# Shaping a minibinder for a Massilia MazG protein

The target is the NTP pyrophosphohydrolase MazG putative catalytic core domain-containing protein from Massilia, possibly one domain of it: MSATNPHFMRIERAPYELGCLLRRLPRYLSDPALTDEQRDLASAAGDHANNYSTSLLAGLESLGRIIWSAALNDEEQVDRRDFADVGQMVATLATQLQYLDYLRGEVELHVHRDAKQGAAV

The starting binder has 71 residues: FTKEQMAKDLVNMVNTFRQSPAFVLGATDLTKEEVDQMFSRARRALRKLVRVIGKQYDMEPEFVQELIRRL

Computed backbone of the complex, before any changes:
């Protein structure tokens, strides 16, 4: 990721670091008053969001394989409640992924693309 | 893809989800307590799924026990 961004640290703690960075940013990145430091903070938040998303998606793939295999197992130690509990977690993970995708898009549009468009105009 | 990669991915996902209770609350209608209870139930269910898969694929008991411990 961006090794030159001082705000992109402790990447193994991406969800925690993302939360910390978001508290230092405006609620909406479309704010035209973003300082250079706020743009760096937002860029780091986008990088943490990418790491967070990657971790969740890899886990979802593995979870899906386990659910699939367990559902085909005739020796049942798993009941409807267990599948319901995992399903609720999957729905929550999907909501998190939707927000992370939204955040990535906002950083791309208002931090990276706006810089490029400003230079081209 | 392999059982080792599957275990790594699952543990990493669980640890990643656990680290962001404030972020999760901001992205959901659930209270922190509701998220914690949902997560606890999901982990219990996931451990059961791992036990079933471990028996089904004849995985070493030590590997299965360590994975369950980390989830």
């Amino acid at each position: 990721m961006s090794a030159t961004n001082p705000h992109f640290m402790r990447i193994e703690r991406a969800p925690y670091e993302l939360g910390c960075l978001l508290r230092r940013l405006p609620r909406y990145l479309s704010d035209p008053a973003l300082t250079d430091e706020q743009r760096d903070l937002a860029s780091a938040a986008g990088d943490h969001a990418n790491n967070y998303s990657t971790s969740l998606l890899a886990g979802l793939e593995s979870l899906g394989r386990i659910i699939w295999s367990a559902a085909l197992n005739d020796e049942e130690q798993v009941d409807r409640r267990d599948f319901a509990d995992v399903g609720q977690m999957v729905a929550t993970l999907a909501t998190q992924l939707q927000y992370l995708d939204y955040l990535r898009g906002e950083v791309e549009l208002h931090v990276h693309r706006d810089a490029k468009q400003g230079a081209a105009v | 893809f392999t059982k080792e990669q599957m275990a790594k991915d699952l543990v990493n996902m669980v640890n990643t989800f656990r680290q962001s209770p404030a972020f999760v609350l901001g992205a959901t209608d659930l209270t922190k307590e509701e998220v914690d209870q949902m997560f606890s139930r999901a982990r219990r269910a996931l451990r059961k799924l791992v036990r079933v898969i471990g028996k089904q694929y004849d995985m070493e008991p030590e590997f299965v026990q360590e994975l369950i411990r980390r989830l």

Initially, binder helices 1 and 2 cover a helical, hydrophobic site that includes target L56, L63, I66, M89 and L93, bordered by acidic D82 and D85. All structures and binding effects here are computed, not measured, and may be mistaken. Each variant is made from the best design so far, the incumbent, and compared with it.

## 1. F17L and K55M

Problem: What follows from F17L in helix 1 and K55M in helix 2?

Solution: Computed binding is about level, so the starting design stays. F17 lies against target T92, L93 and Q96, while leucine meets L56 and L93, perhaps an even hydrophobic trade. Position 55 only grazes the target either way.

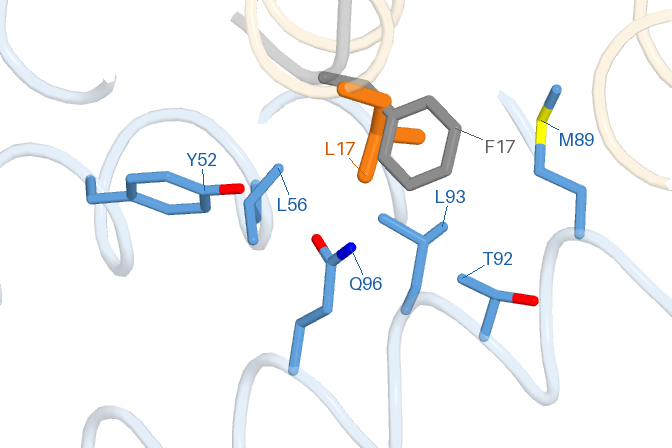
F17L near target L56, T92, L93 and Q96, with the old side chain gray, the new one orange and target residues blue. The close-ups each come from a single predicted structure, whose polar contacts are dashed; the text counts only contacts that most of the models share.

## 2. A27G and L49E

Problem: How does the binder fare with A27G and L49E?

Solution: The pair is predicted to destabilize the complex and is dropped. Glycine loses alanine's faint contact with target T95 and Y99. Glutamate keeps target V78 but exchanges I66 for A70. A charge among nonpolar neighbours may be costly, though glycine could also loosen helix 1.

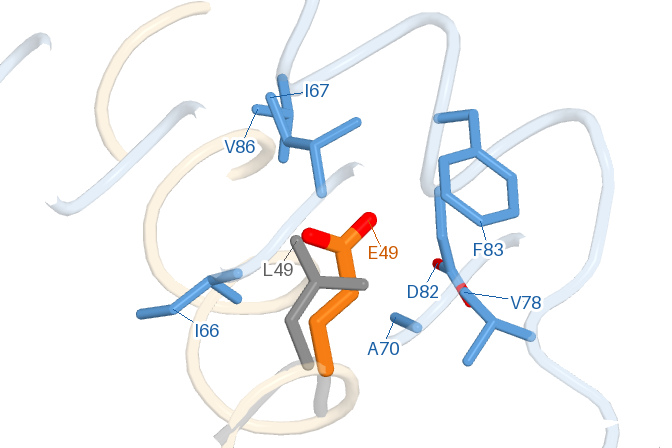
L49E among target I66, A70 and V78.

## 3. R47K

Problem: Does R47K, exchanging positive side chains in helix 2, matter?

Solution: Computed binding goes up, and this variant becomes the incumbent. Neither side chain touches the target consistently, so the contacts do not explain the gain.

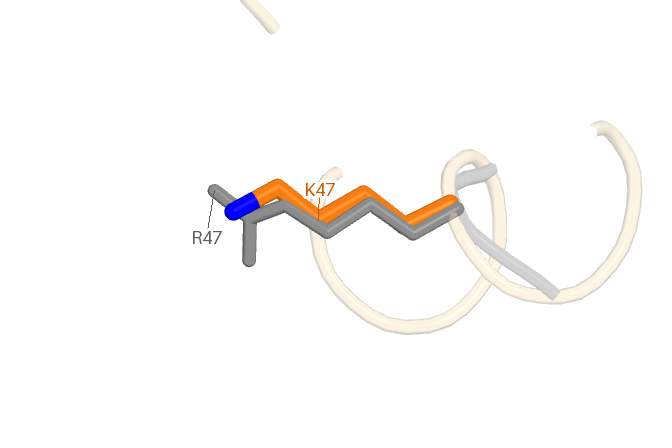
R47K, with no target residue near enough to draw.

## 4. R41S and L46K

Problem: What do R41S and L46K do in helix 2?

Solution: The predicted effect is neutral, and the incumbent stays. Serine gives up the salt bridge to target D85 but still hydrogen-bonds to Q88, while lysine leans on target M89. The binder shifts, bringing its F1 onto target W68 and S69.

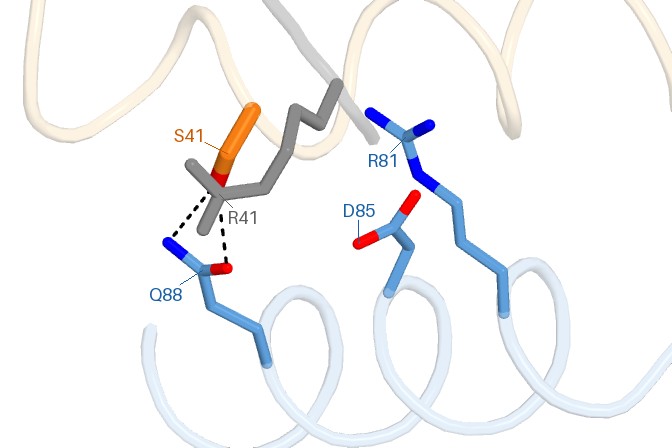
R41S beside target R81, D85 and Q88.

## 5. Q19M and A42P

Problem: What happens when Q19M accompanies A42P?

Solution: The pair is predicted to stabilize the complex and is carried forward. Q19 touches target P15, whereas methionine also reaches I11, Y52 and S55, a largely nonpolar patch that plausibly suits it. Position 42 stays against target M89.

The binder shifts, placing its F1 on target W68 and S69 and bonding its D9 to target S62. Variant 4 gains these contacts without predicted benefit, so they are probably insufficient alone. Neither replacement is tested separately.

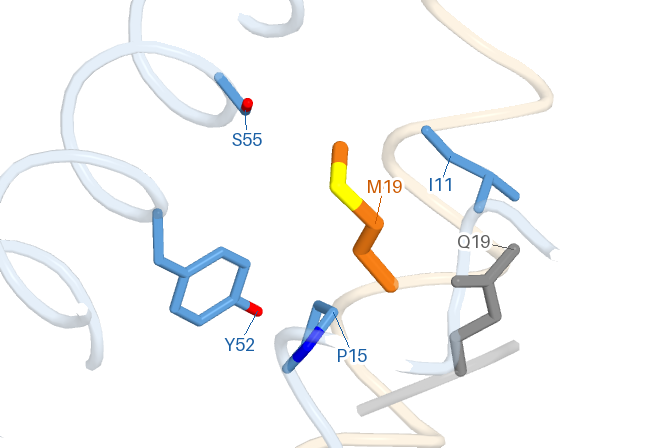
Q19M near target I11, P15, Y52 and S55, with the old binder laid onto the new pose.

## 6. N12H and V52A

Problem: How does the interface respond to N12H with V52A?

Solution: The modelled interaction is about as strong, and neither replacement is kept. Histidine preserves the hydrogen bond to target S62. Alanine largely withdraws from target E76 and V78, suggesting that valine's packing there is dispensable.

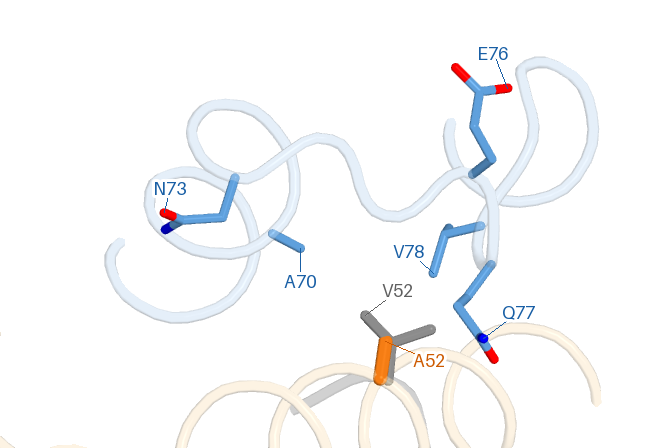
V52A beside target E76, Q77 and V78.

## 7. F23E and L25V

Problem: What comes of F23E and L25V in helix 1?

Solution: This variant is expected to be a weaker binder and is set aside. F23 nestles among target P15, L18, G19, L22, Y52, Q96 and Y99. Glutamate retains only part of that packing, though it bonds to the backbone of target Y16. Valine loses leucine's contact with that tyrosine. Reduced hydrophobic burial at either position could be responsible.

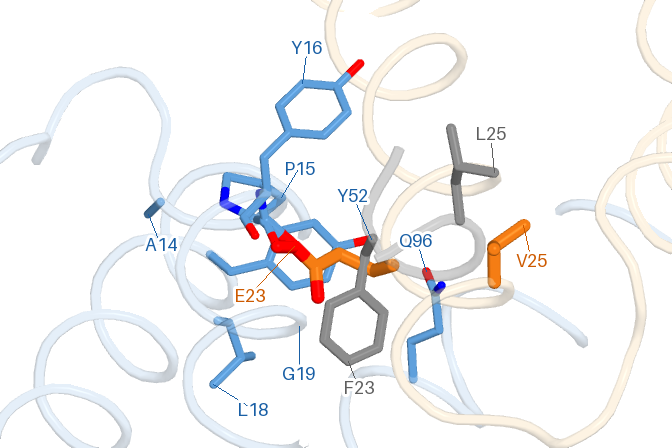
F23E and L25V near target P15, Y16, L18 and Y52.

## 8. T16N and A27P

Problem: Where do T16N and A27P take the design?

Solution: Computed binding goes down sharply, so the incumbent remains. T16 rests on target G59 and L93, but asparagine sits by P15 and Y52 and bonds to S55. Proline loses alanine's contact with target G19. The binder shifts, taking its F1 off target W68 and S69. Either added polarity or proline's backbone constraint might unseat helix 1.

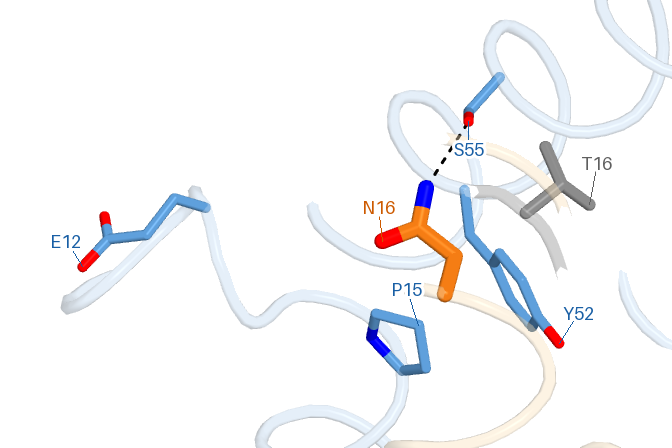
T16N near target P15, Y52 and S55, with the old binder superposed on the new pose.

## 9. R41G

Problem: What does removing a side chain through R41G do?

Solution: Computed binding hardly moves, and the incumbent stays. Arginine lies against target D85, which glycine only brushes. Binder K48 gains a salt bridge to target D79, possibly compensating.

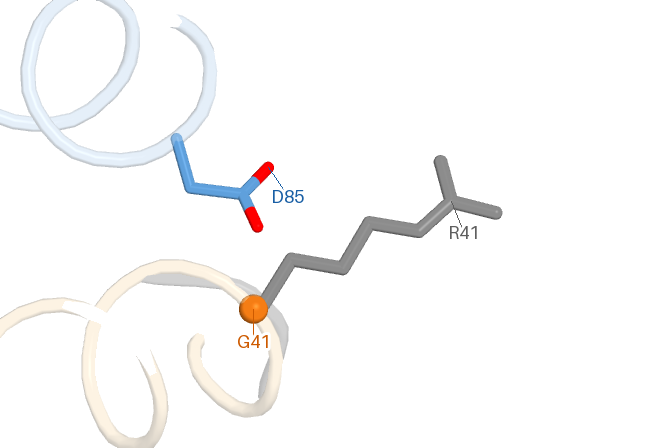
R41G beside target D85.

## 10. T16Y and F23D

Problem: How do T16Y and F23D perform together?

Solution: The predicted effect is strongly negative, and both are discarded. Tyrosine keeps threonine's contacts and adds target L56. Aspartate leaves most of the F23 pocket, touching only target P15 and Y16. As in variant 7, binder R18 loses its salt bridge to target E12. Both results suggest that the pocket disfavors acids, though neither isolates position 23.

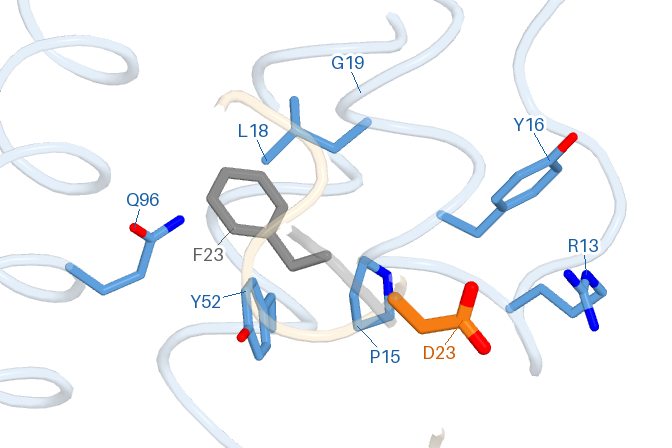
F23D near target P15, Y16, L18 and Y52.

## 11. P21A and R41G

Problem: What if R41G comes with P21A?

Solution: The modelled interaction gets stronger, and both replacements join the incumbent. Position 21 makes no lasting target contact before or after, but binder S20 gains a backbone hydrogen bond to target Y52, and binder A22 meets target Y16. Glycine again only skims target D85.

Since R41G alone is neutral, the gain points to P21A, alone or in combination. Removing proline may let the neighbouring backbone settle against the target.

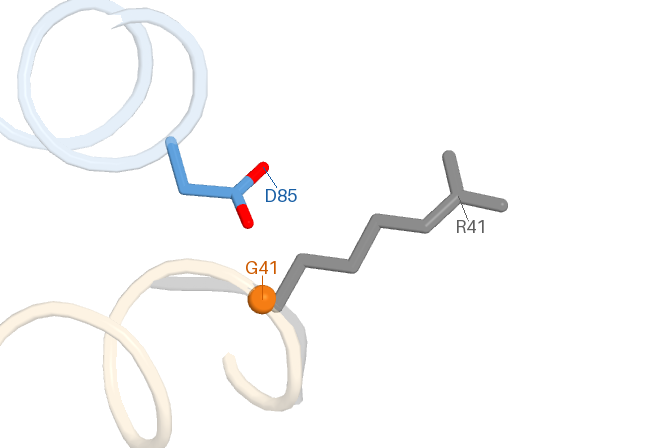
R41G in this variant, next to target D85.

## 12. S20M

Problem: How does the longer side chain of S20M fare?

Solution: Predicted binding is essentially unchanged, so serine stays. Methionine trades the side-chain hydrogen bond to target Q96 for packing against M89, T92, L93 and Q96. The backbone bonds to target Y52 and Q96 survive, which may explain the tolerance.

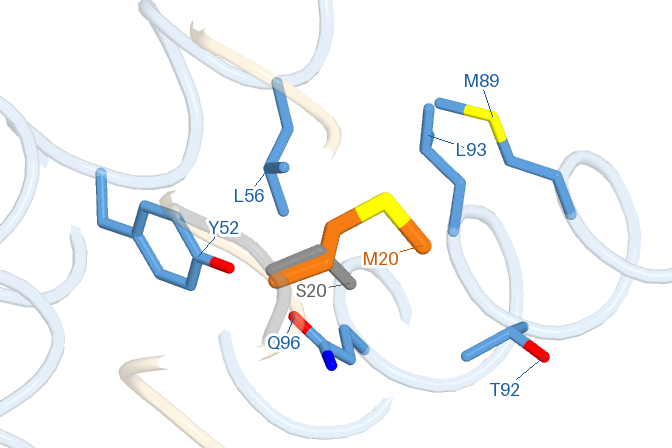
S20M among target Y52, M89, T92, L93 and Q96.

## 13. S20H

Problem: What about a ring at that position, with S20H?

Solution: The modelled interaction gets weaker, and histidine is not kept. It touches target T92, L93 and Q96 but loses the hydrogen bonds to Y52 and Q96. Binder R18 also parts from target E12. Since methionine is tolerated, the rigid ring's shape or polarity seems a likelier cause than size alone.

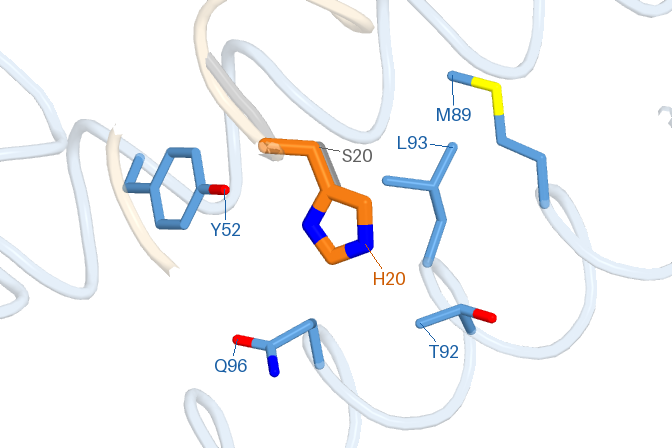
S20H near target Y52, T92, L93 and Q96.

## 14. D9S and N12T

Problem: Do D9S and N12T alter the outlook?

Solution: The predicted effect is negligible, leaving the incumbent in place. Serine substitutes a hydrogen bond for the salt bridge to target R65, and threonine rests against target A58 and S62. Both positions stop hydrogen-bonding to S62, so this patch appears to accept different small polar groups.

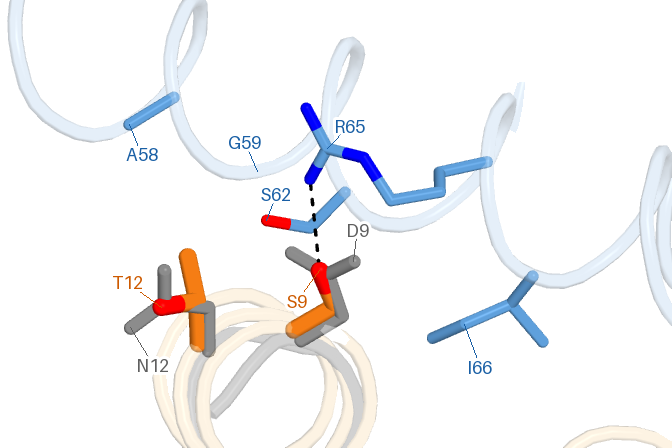
D9S and N12T beside target A58, S62, R65 and I66.

## 15. S20N and A22V

Problem: What results from pairing S20N with A22V?

Solution: The variant is expected to be a much weaker binder and is dropped. Asparagine bonds to target Q96 and touches L93, but the backbone bonds to Y52 and Q96 disappear. Valine loses alanine's contacts with target E12 and Y16, and binder R18 loses its salt bridge. Either replacement could disturb this closely fitted stretch.

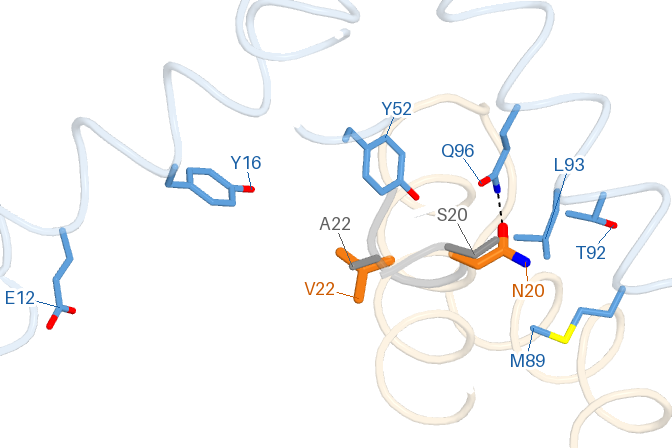
S20N and A22V near target E12, Y16, Y52 and Q96.

## 16. G26V and A27F

Problem: How does the target receive G26V and A27F?

Solution: Computed binding goes down, and the incumbent holds. Phenylalanine extends beyond target G19 to L18, L22 and Y99. Valine meets target P15 and Y16 but loses glycine's backbone bond to C20, while binder S20 loses its bond to target Y52. The added packing apparently cannot repay the disturbed backbone fit.

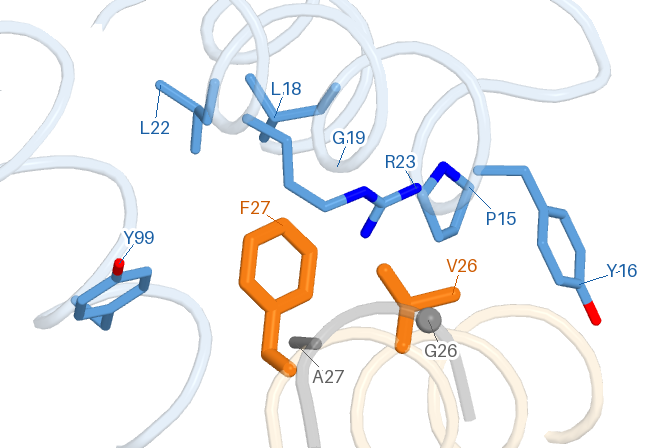
G26V and A27F near target P15, Y16, G19, L22 and Y99.

## 17. A22P

Problem: What is the effect of A22P alone?

Solution: It is predicted to destabilize the complex, so alanine stays. Proline keeps target Y16 but loses E12. Binder R18 also separates from target E12, and binder N15 from target I11. Proline's ring may distort this part of helix 1.

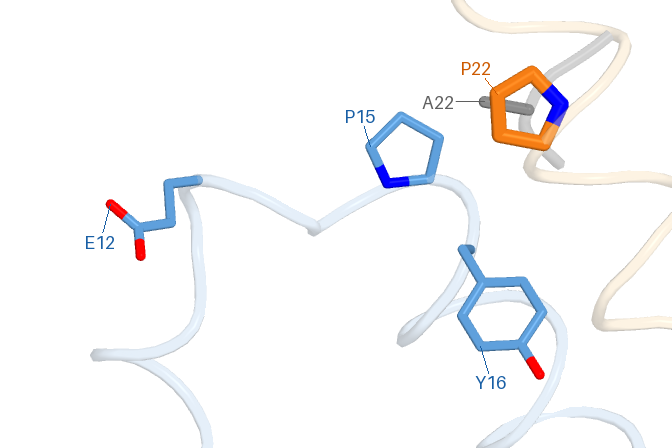
A22P beside target E12, P15 and Y16.

## 18. G26N and A45W

Problem: What happens with G26N in helix 1 and A45W in helix 2?

Solution: The predicted effect is negative, and neither is retained. Tryptophan adds target L63, I67 and V86 to alanine's contacts with D82 and D85. Asparagine makes a backbone bond to target R23 but loses the one to C20. That loss echoes variant 16, hinting that glycine matters, although crowding by tryptophan is also possible.

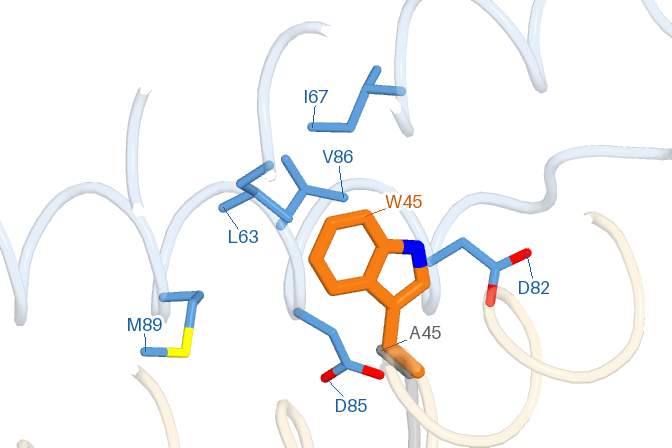
A45W among target L63, I67, D82, D85 and V86.

## 19. R44K and Q56A

Problem: How do R44K and Q56A affect the complex?

Solution: Computed binding holds about steady, and the incumbent stays. Lysine loses arginine's salt bridges to target D82 and D85 but also escapes the like charge of R81, perhaps an offset. Alanine still touches target N73 without glutamine's hydrogen bonds to S69 and N73.

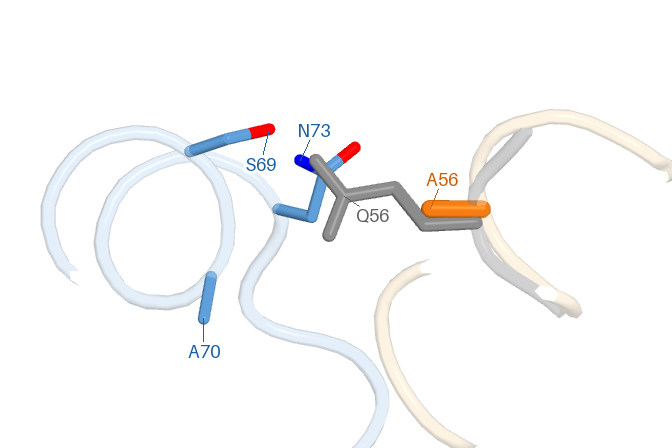
Q56A beside target S69, A70 and N73.

## The resulting design

The best design overall is variant 11: FTKEQMAKDLVNMVNTFRMSAAFVLGATDLTKEEVDQMFSGPRRALKKLVRVIGKQYDMEPEFVQELIRRL

It carries Q19M, P21A, R41G, A42P and R47K. It is expected to be a much stronger binder than the start, and its interface is predicted with confidence.

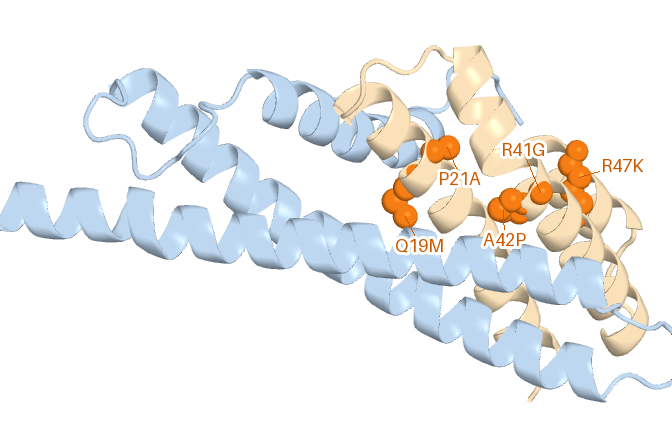
The whole final complex, with the target pale blue, the binder pale orange and side chains that differ from the start as orange spheres.

## What this target wants

The predictions favor a close fit along binder positions 16 to 27. The preferred arrangement has threonine at 16 against target G59 and L93, methionine at 19 across target I11, P15 and Y52, and phenylalanine at 23 in the pocket around target L18 and L22. Alanine at 21, 22 and 27 and glycine at 26 seem to let the backbone approach. Position 20 accepts serine or methionine, both preserving backbone bonds to target Y52 and Q96. Many of these preferences are inferred from paired replacements.

Elsewhere, hydrophobic binder M6, L10, M13 and L49 cover target I66, while binder F17 and P42 cover target M89. The salt bridge from binder R18 to target E12 often vanishes in variants predicted to be weaker. By contrast, binder positions 9, 12, 41, 44, 52 and 56 tolerate the replacements tried.

The predictions argue against proline at 22 and histidine at 20 and, less cleanly, against acids at 23 or 49 and larger residues at 26. They favor keeping the backbone hydrogen bonds at positions 20 and 26 over adding bulk that displaces them.